Side-chain swaps in a minibinder against a bacterial glycogen-binding domain protein

The target was a bacterial protein containing an AMP-activated protein kinase glycogen-binding domain, and the sequence used may represent just one domain of it. The site spanned several strands and their adjoining loops, where hydrophobic side chains lay close to acidic ones.

Target sequence: MSATAVKRKRVKFELNADEDNTVYVAGSFNDWNPKKNKLKFKDGIFATSVLLPRGRYEYKFVVNDTWCVDPDCEEWAPNEMGSLNSIKTVE

Starting minibinder, 86 residues: NNEKEIKKKLKKVEKKLRKIVKETLKNDSFEDPEVVKEVKEIIEEGRGLGVSTFHPEKIGKEVARKEGKSKKSTKKIFVLISKFLQ

The predicted pose of the binder on its target:
Amino acid sequence: MSATAVKRKRVKFELNADEDNTVYVAGSFNDWNPKKNKLKFKDGIFATSVLLPRGRYEYKFVVNDTWCVDPDCEEWAPNEMGSLNSIKTVE
Amino acid sequence: NNEKEIKKKLKKVEKKLRKIVKETLKNDSFEDPEVVKEVKEIIEEGRGLGVSTFHPEKIGKEVARKEGKSKKSTKKIFVLISKFLQ
Repeated sequence: MSATAVKRKRVKFELNADEDNTVYVAGSFNDWNPKKNKLKFKDGIFATSVLLPRGRYEYKFVVNDTWCVDPDCEEWAPNEMGSLNSIKTVE
Repeated sequence: NNEKEIKKKLKKVEKKLRKIVKETLKNDSFEDPEVVKEVKEIIEEGRGLGVSTFHPEKIGKEVARKEGKSKKSTKKIFVLISKFLQ
């Protein structure tokens, strides 16, 4: 298998929010699991990193159990639920 | 005809949403129960039209950008809108 040639990149997800929020990121990279990738609060910013191969990923932030687009993301696509997903392209 | 009437209703819903989003951002009234109720009703009306072109998140972004609001205020309006798209 040529899996040894597959490079993963450290992809950062950030959200400006007040410290009293609980923030996760869910997307195509973690089976849309809203409990798997928690963002950590530091200096007014929630952030986490995920190792991802090159590709196009859809995601949302989960803020106190509310699923919302990334407000700083410029690329959004419709989803099956009548809302929008944010797009992260890993080059 | 039916399509034309739905487009009219959509434009009215979008106008109402822009107005309440602008007032909410101006007054910092994201947690006011009357504001929350009005946003809910507007979004439910828009979704009830059954069209694929109603995107209240885009309206929230448009208004927040025009009003020159901070990233924290912008996040608050997205969370408020998103509550009723779940």

All structures and binding effects described here were predicted by computation, and none was measured. Each variant was built on the best design so far, called the parent, and compared with it.

The first variant carried Q86M, at the binder's C-terminus. The glutamine had rested against target W67 and hydrogen-bonded to its backbone. This swap was predicted to strongly disfavor binding, and the starting design remained the parent. No reliable bound arrangement emerged. Methionine is similar in length to glutamine but lacks its amide, so the missing hydrogen bond may have been responsible.

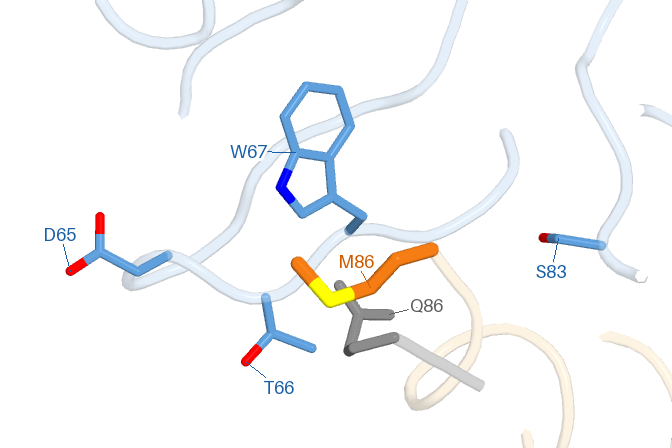
Q86M near target T66, W67 and S83, with the old side chain in gray, the new one in orange and target residues in blue. Dashes in these pictures mark polar contacts in a single prediction; some don't hold up in repeat predictions, and the text doesn't count them.

The next variant combined R47M, E57M and K72R. Binder R47 had hydrogen-bonded to the backbone of target M81 and G82, and binder K72 had formed a salt bridge with target D18. Binder E57 had touched target V69 and L84 while hydrogen-bonding to S83 and the L84 backbone. Predicted affinity fell far below the parent's, and the set was dropped. The complex could not be modelled with confidence. Both methionines removed hydrogen-bonding groups, but the blame could not be assigned to one swap.

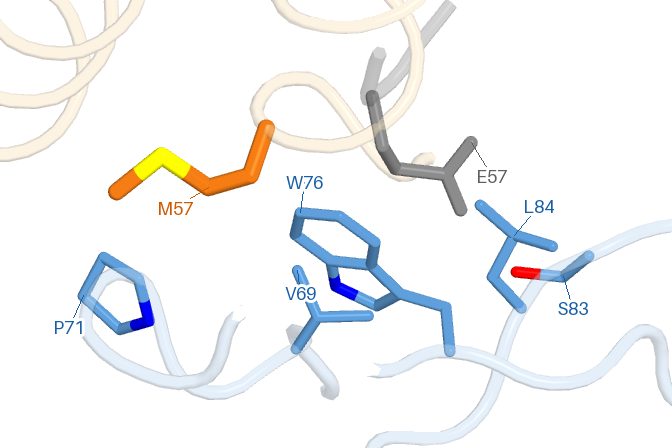
E57M beside target V69, W76, S83 and L84.

K61R changed a lysine in the binder's third helix that had lain against target W76, formed a salt bridge with E74 and hydrogen-bonded to the C73 backbone. This variant was predicted to bind the target far better, and it became the parent. Arginine kept the W76 contact and, without the salt bridge, bonded to the backbones of both C73 and E74. Its flat guanidinium group offers several hydrogen-bond donors, which probably suited this loop's exposed backbone.

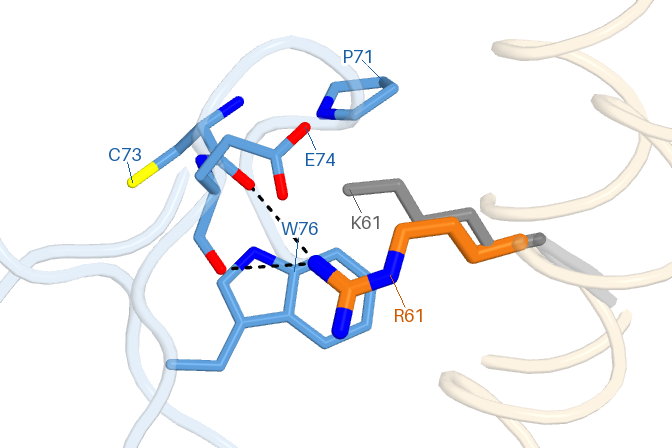
K61R beside target C73, E74 and W76.

In the fourth helix, S82L replaced a serine that had sat against target C68. The computed verdict was much worse binding, so serine stayed. The variant had no dependable pose, but a plausible explanation was that the helix passed too close to the target to accommodate leucine.

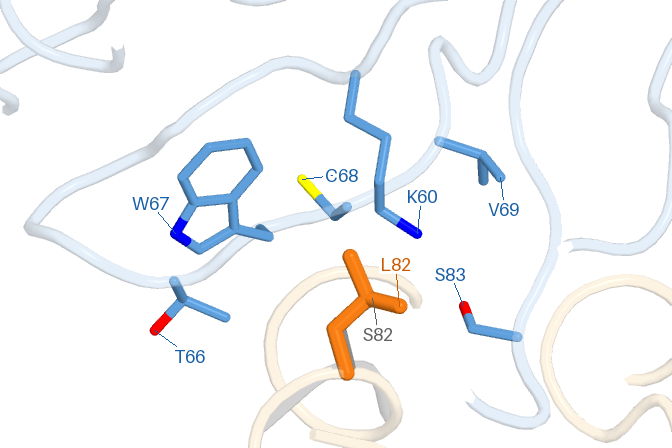
S82L laid onto the parent's pose, near target T66, W67, C68 and V69.

E57L altered the third-helix glutamate, which in this parent touched target V69, W76 and L84 and hydrogen-bonded to S83 and the L84 backbone. Predicted binding with E57L worsened sharply, and the swap was discarded. No convincing complex formed. Leucine might seem a match for such hydrophobic neighbors, but it cannot replace the carboxylate's hydrogen bonds. Their loss could also have contributed to the earlier result with E57M.

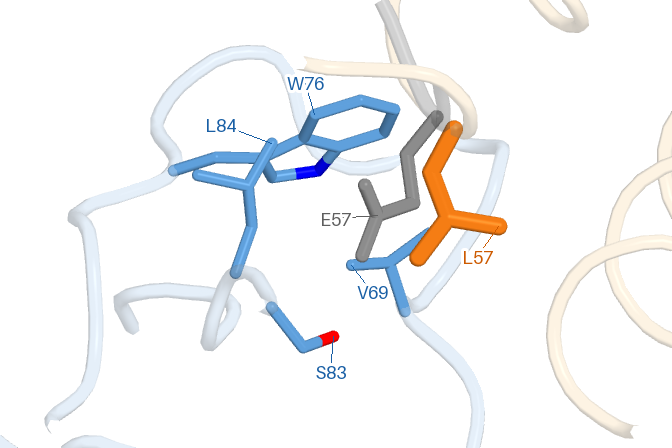
E57L laid onto the parent's pose, near target V69, W76, S83 and L84.

Farther along that helix, R65Y replaced an arginine that had formed a salt bridge with target E74. The swap heavily disfavored modelled binding and was not kept. The binder could not be placed reliably, leaving it unclear whether the lost charge or the bulky new ring mattered more.

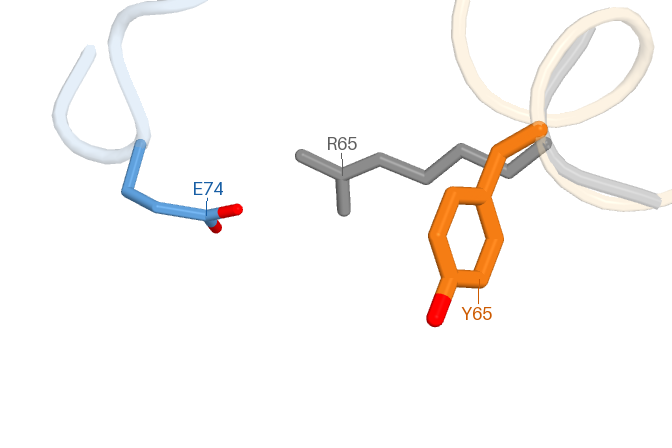
R65Y laid onto the parent's pose, near target E74.

R47E, V79L and L85F were tried together. Binder R47, in the second helix, had bonded to the backbone of target M81 and G82. Binder V79 had nestled against target V63 and T66, while binder L85 had only grazed target M81, G82 and S83. Expected affinity was greatly diminished, and the parent stood. There was no trustworthy pose to inspect. Glutamate cannot donate hydrogen bonds as arginine does, and the other swaps added bulk, so any of them could have hurt.

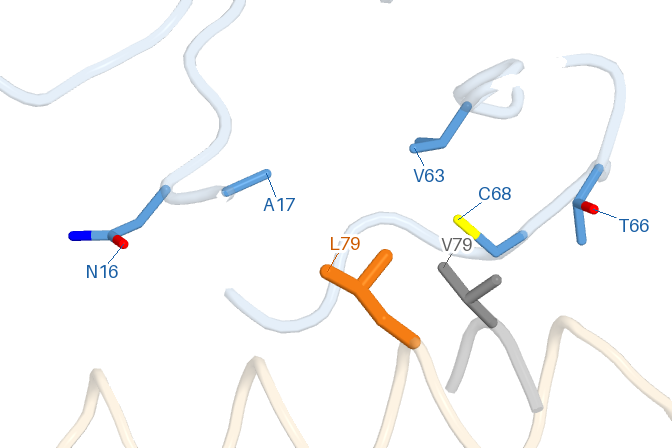
V79L beside target V63, T66 and C68.

R61M exchanged the arginine that lay against target W76 and bonded to the C73 and E74 backbones. This variant was predicted to bind worse, so arginine remained. Methionine preserved only the W76 contact. Elsewhere, binder E57 parted from target W76, and binder K71 lost its salt bridge with target D72. In this parent, hydrophobic contact apparently could not make up for the hydrogen bonds.

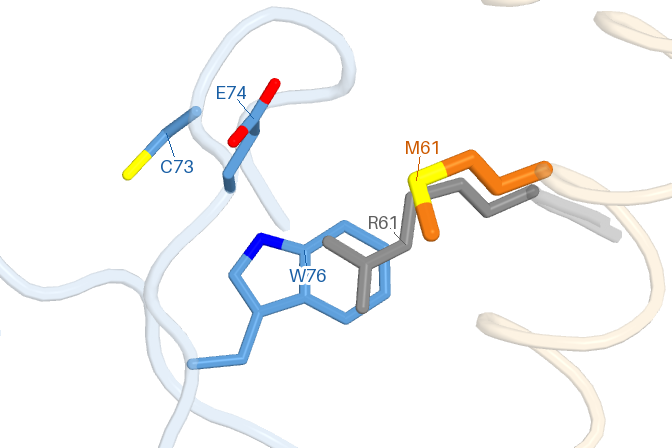
R61M beside target C73, E74 and W76.

S82G removed the binder's serine side chain from its place against target C68. The computed verdict was improved binding, and the swap was carried forward. Glycine only brushed target T66 and W67, but binder L85 now settled against target S83. Together with the leucine result, this suggested that space was tight and that removing the side chain helped nearby residues fit.

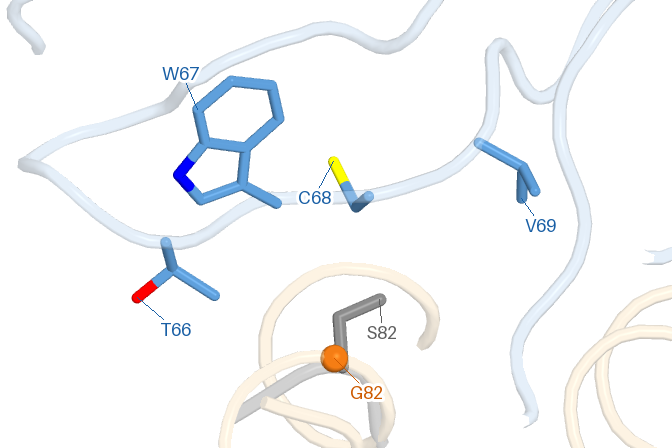
S82G beside target T66, W67 and C68.

In the third helix, K58R replaced a lysine lying against target W76 and L84. Predicted binding with K58R held about level, and the parent kept its lysine. Arginine touched the same residues, so either long, positively charged side chain seemed able to cover this patch.

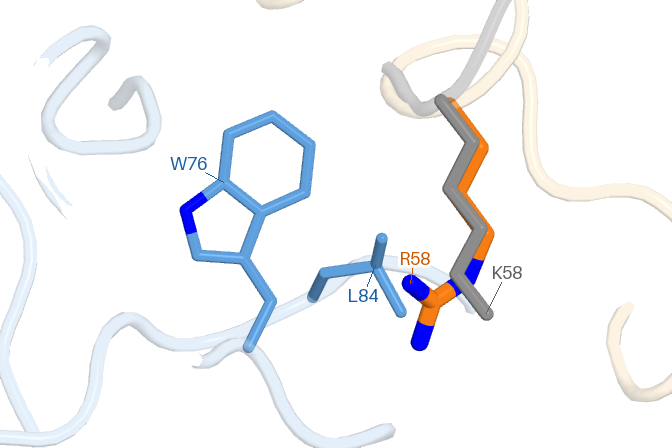
K58R beside target W76 and L84.

R61Q put a shorter, neutral residue in place of the arginine that contacted target W76 and the C73 and E74 backbones. This swap was predicted to disfavor binding and was set aside. Glutamine kept the W76 contact and the C73 hydrogen bond but missed E74, and binder E57 and F78 both lost touch with target W76. Arginine's reach and extra donors probably helped seat this part of the interface.

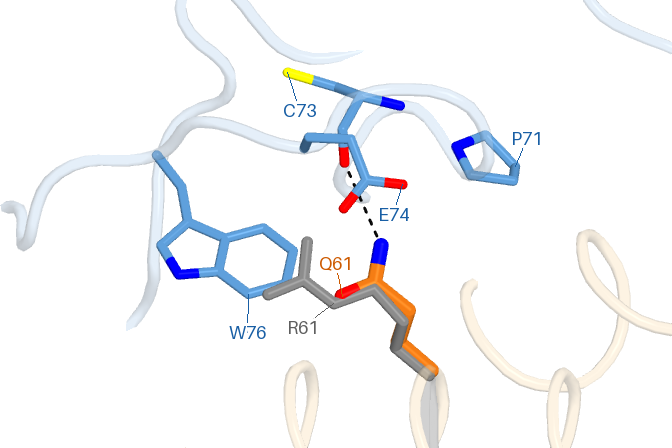
R61Q beside target C73, E74 and W76.

In the binder's tail, L85S replaced the leucine that now leaned on target S83. Computed affinity dropped relative to the parent, so leucine stayed. Serine only skimmed target M81, G82 and S83. Binder V51 gained contact with target G82, but binder E57 lost its hydrogen bond to the target's L84 backbone. Leucine's bulk may have steadied the binder against this stretch.

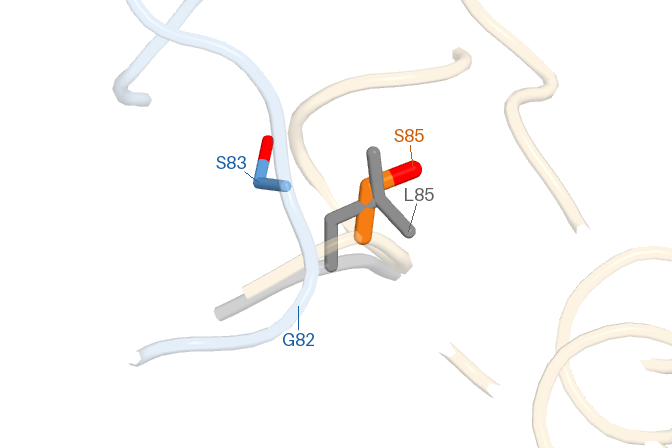
L85S beside target G82 and S83.

G82I put isoleucine in place of the binder's glycine, which had made only glancing contact with target T66 and W67. The variant was predicted to bind far worse, and glycine was retained. As with leucine here, no credible complex emerged, supporting the inference that large side chains had no room.

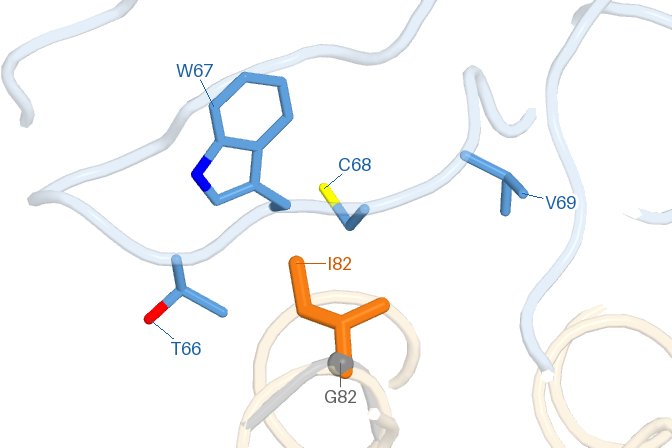
G82I laid onto the parent's pose, near target T66, W67, C68 and V69.

K75A shortened a fourth-helix lysine that had lain against target L15 and A17. The predicted verdict was better binding, making this variant the parent. Alanine scarcely reached target L15, N16 and P71, while binder K83 gained contact with target T66. Holding a charged group near a largely nonpolar patch can be costly, and removing it may have outweighed the lost packing.

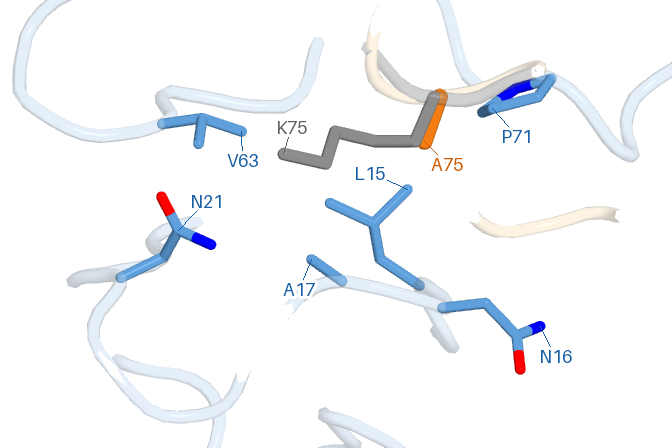
K75A beside target L15, N16, A17 and P71.

K58R, R61M and F78M were then combined. All three original residues had touched target W76. Binder K58 had also met target L84, binder R61 had bonded to the target's C73 and E74 backbones, and binder F78, in the fourth helix, had covered target V69 and P71. Predicted affinity was roughly retained, and the parent was unchanged.

Binder R58 kept the lysine's contacts, M61 met target P71 and W76, and M78 met target C68, V69 and P71. Binder T74 also reached target P71, while binder E57 left target W76. Since R61M alone had fared worse in an earlier parent, the rearranged packing may have compensated for its missing hydrogen bonds.

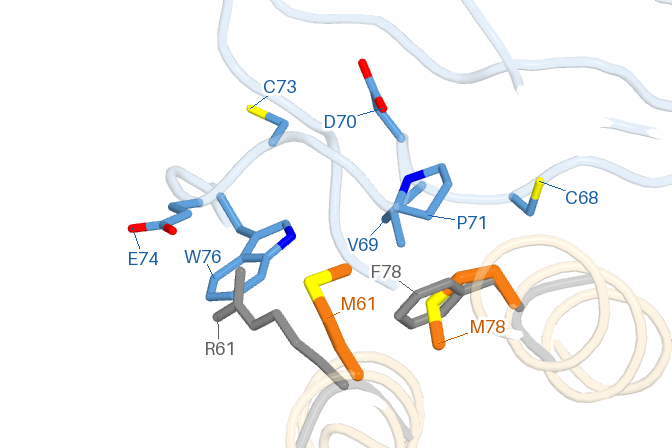
F78M and R61M among target C68, V69, P71, C73, E74 and W76.

Another variant joined K58R with R65A and F78L. In the parent, K58 touched target W76 and L84, R65 paired with target E74, and F78 lay against target V69, P71 and W76. Together these swaps were predicted to favor binding, and all three were carried forward.

Binder R58 kept its packing and added a hydrogen bond to the target's W76 backbone, L78 preserved the phenylalanine's contacts, and A65 made no lasting contact. Binder R61 shifted a backbone hydrogen bond from target E74 to P71. No single swap could be credited. However, the salt bridge at binder position 65 was dispensable here, suggesting that tyrosine's ring had contributed to the earlier result with R65Y.

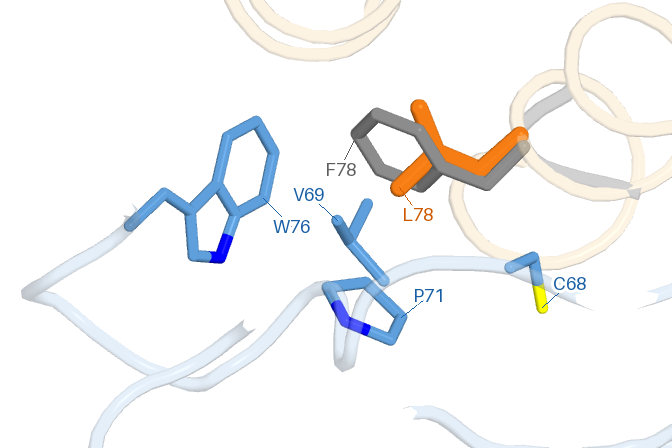
F78L beside target V69, P71 and W76.

K19N, S52P and A75L came next as a set. Neither K19, in the binder's first helix, nor S52, in a binder loop, had steadily touched the target, and A75 had just grazed target L15, N16 and P71. Predicted binding with these swaps held about steady, and none was adopted. Binder N19 and P52 still made no lasting contact. Binder L75 packed against target L15, A17 and P71, but binder L78 lost target W76, so the gain and loss may have cancelled.

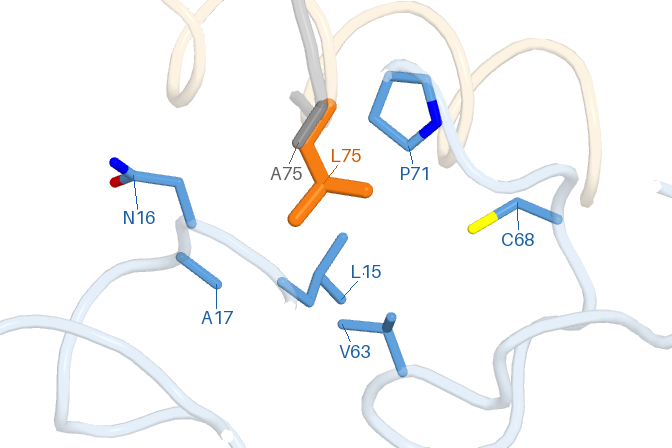
A75L beside target L15, A17 and P71.

The best design overall carried K58R, K61R, R65A, K75A, F78L and S82G. It was predicted to bind far better than the start, with a confidently modelled interface.

Final sequence: NNEKEIKKKLKKVEKKLRKIVKETLKNDSFEDPEVVKEVKEIIEEGRGLGVSTFHPERIGREVAAKEGKSKKSTAKILVLIGKFLQ

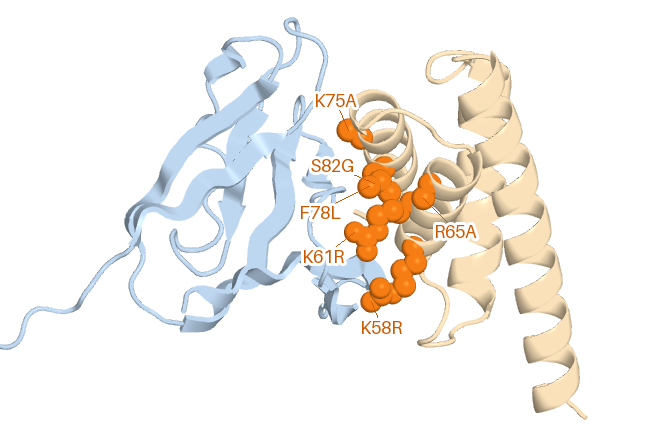
The whole final complex, with the target in pale blue, the binder in pale orange and side chains that differ from the start as orange spheres.

The predictions favored a binder that covered target V69, P71, W76 and L84 while hydrogen-bonding to the nearby backbone. On the binder's third helix, that meant glutamate at 57, arginine at 61 and a long basic residue at 58. On the fourth, it meant a hydrophobic residue such as leucine at 78, a nonpolar one at 75 and glycine at 82, followed in the tail by leucine at 85 and glutamine at 86. Around this core, binder R47 held the backbone of target M81 and G82, binder V79 met target V63 and T66, and binder K72 and K76 paired with target D18, although none of these was tested alone.

The predictions argued against bulk at binder position 82, tyrosine at 65, serine at 85 and glutamine at 61. They also disfavored trading the hydrogen-bonding side chains at 57, 61 or 86 for hydrophobic ones, with methionine at 61 tolerated only alongside other swaps.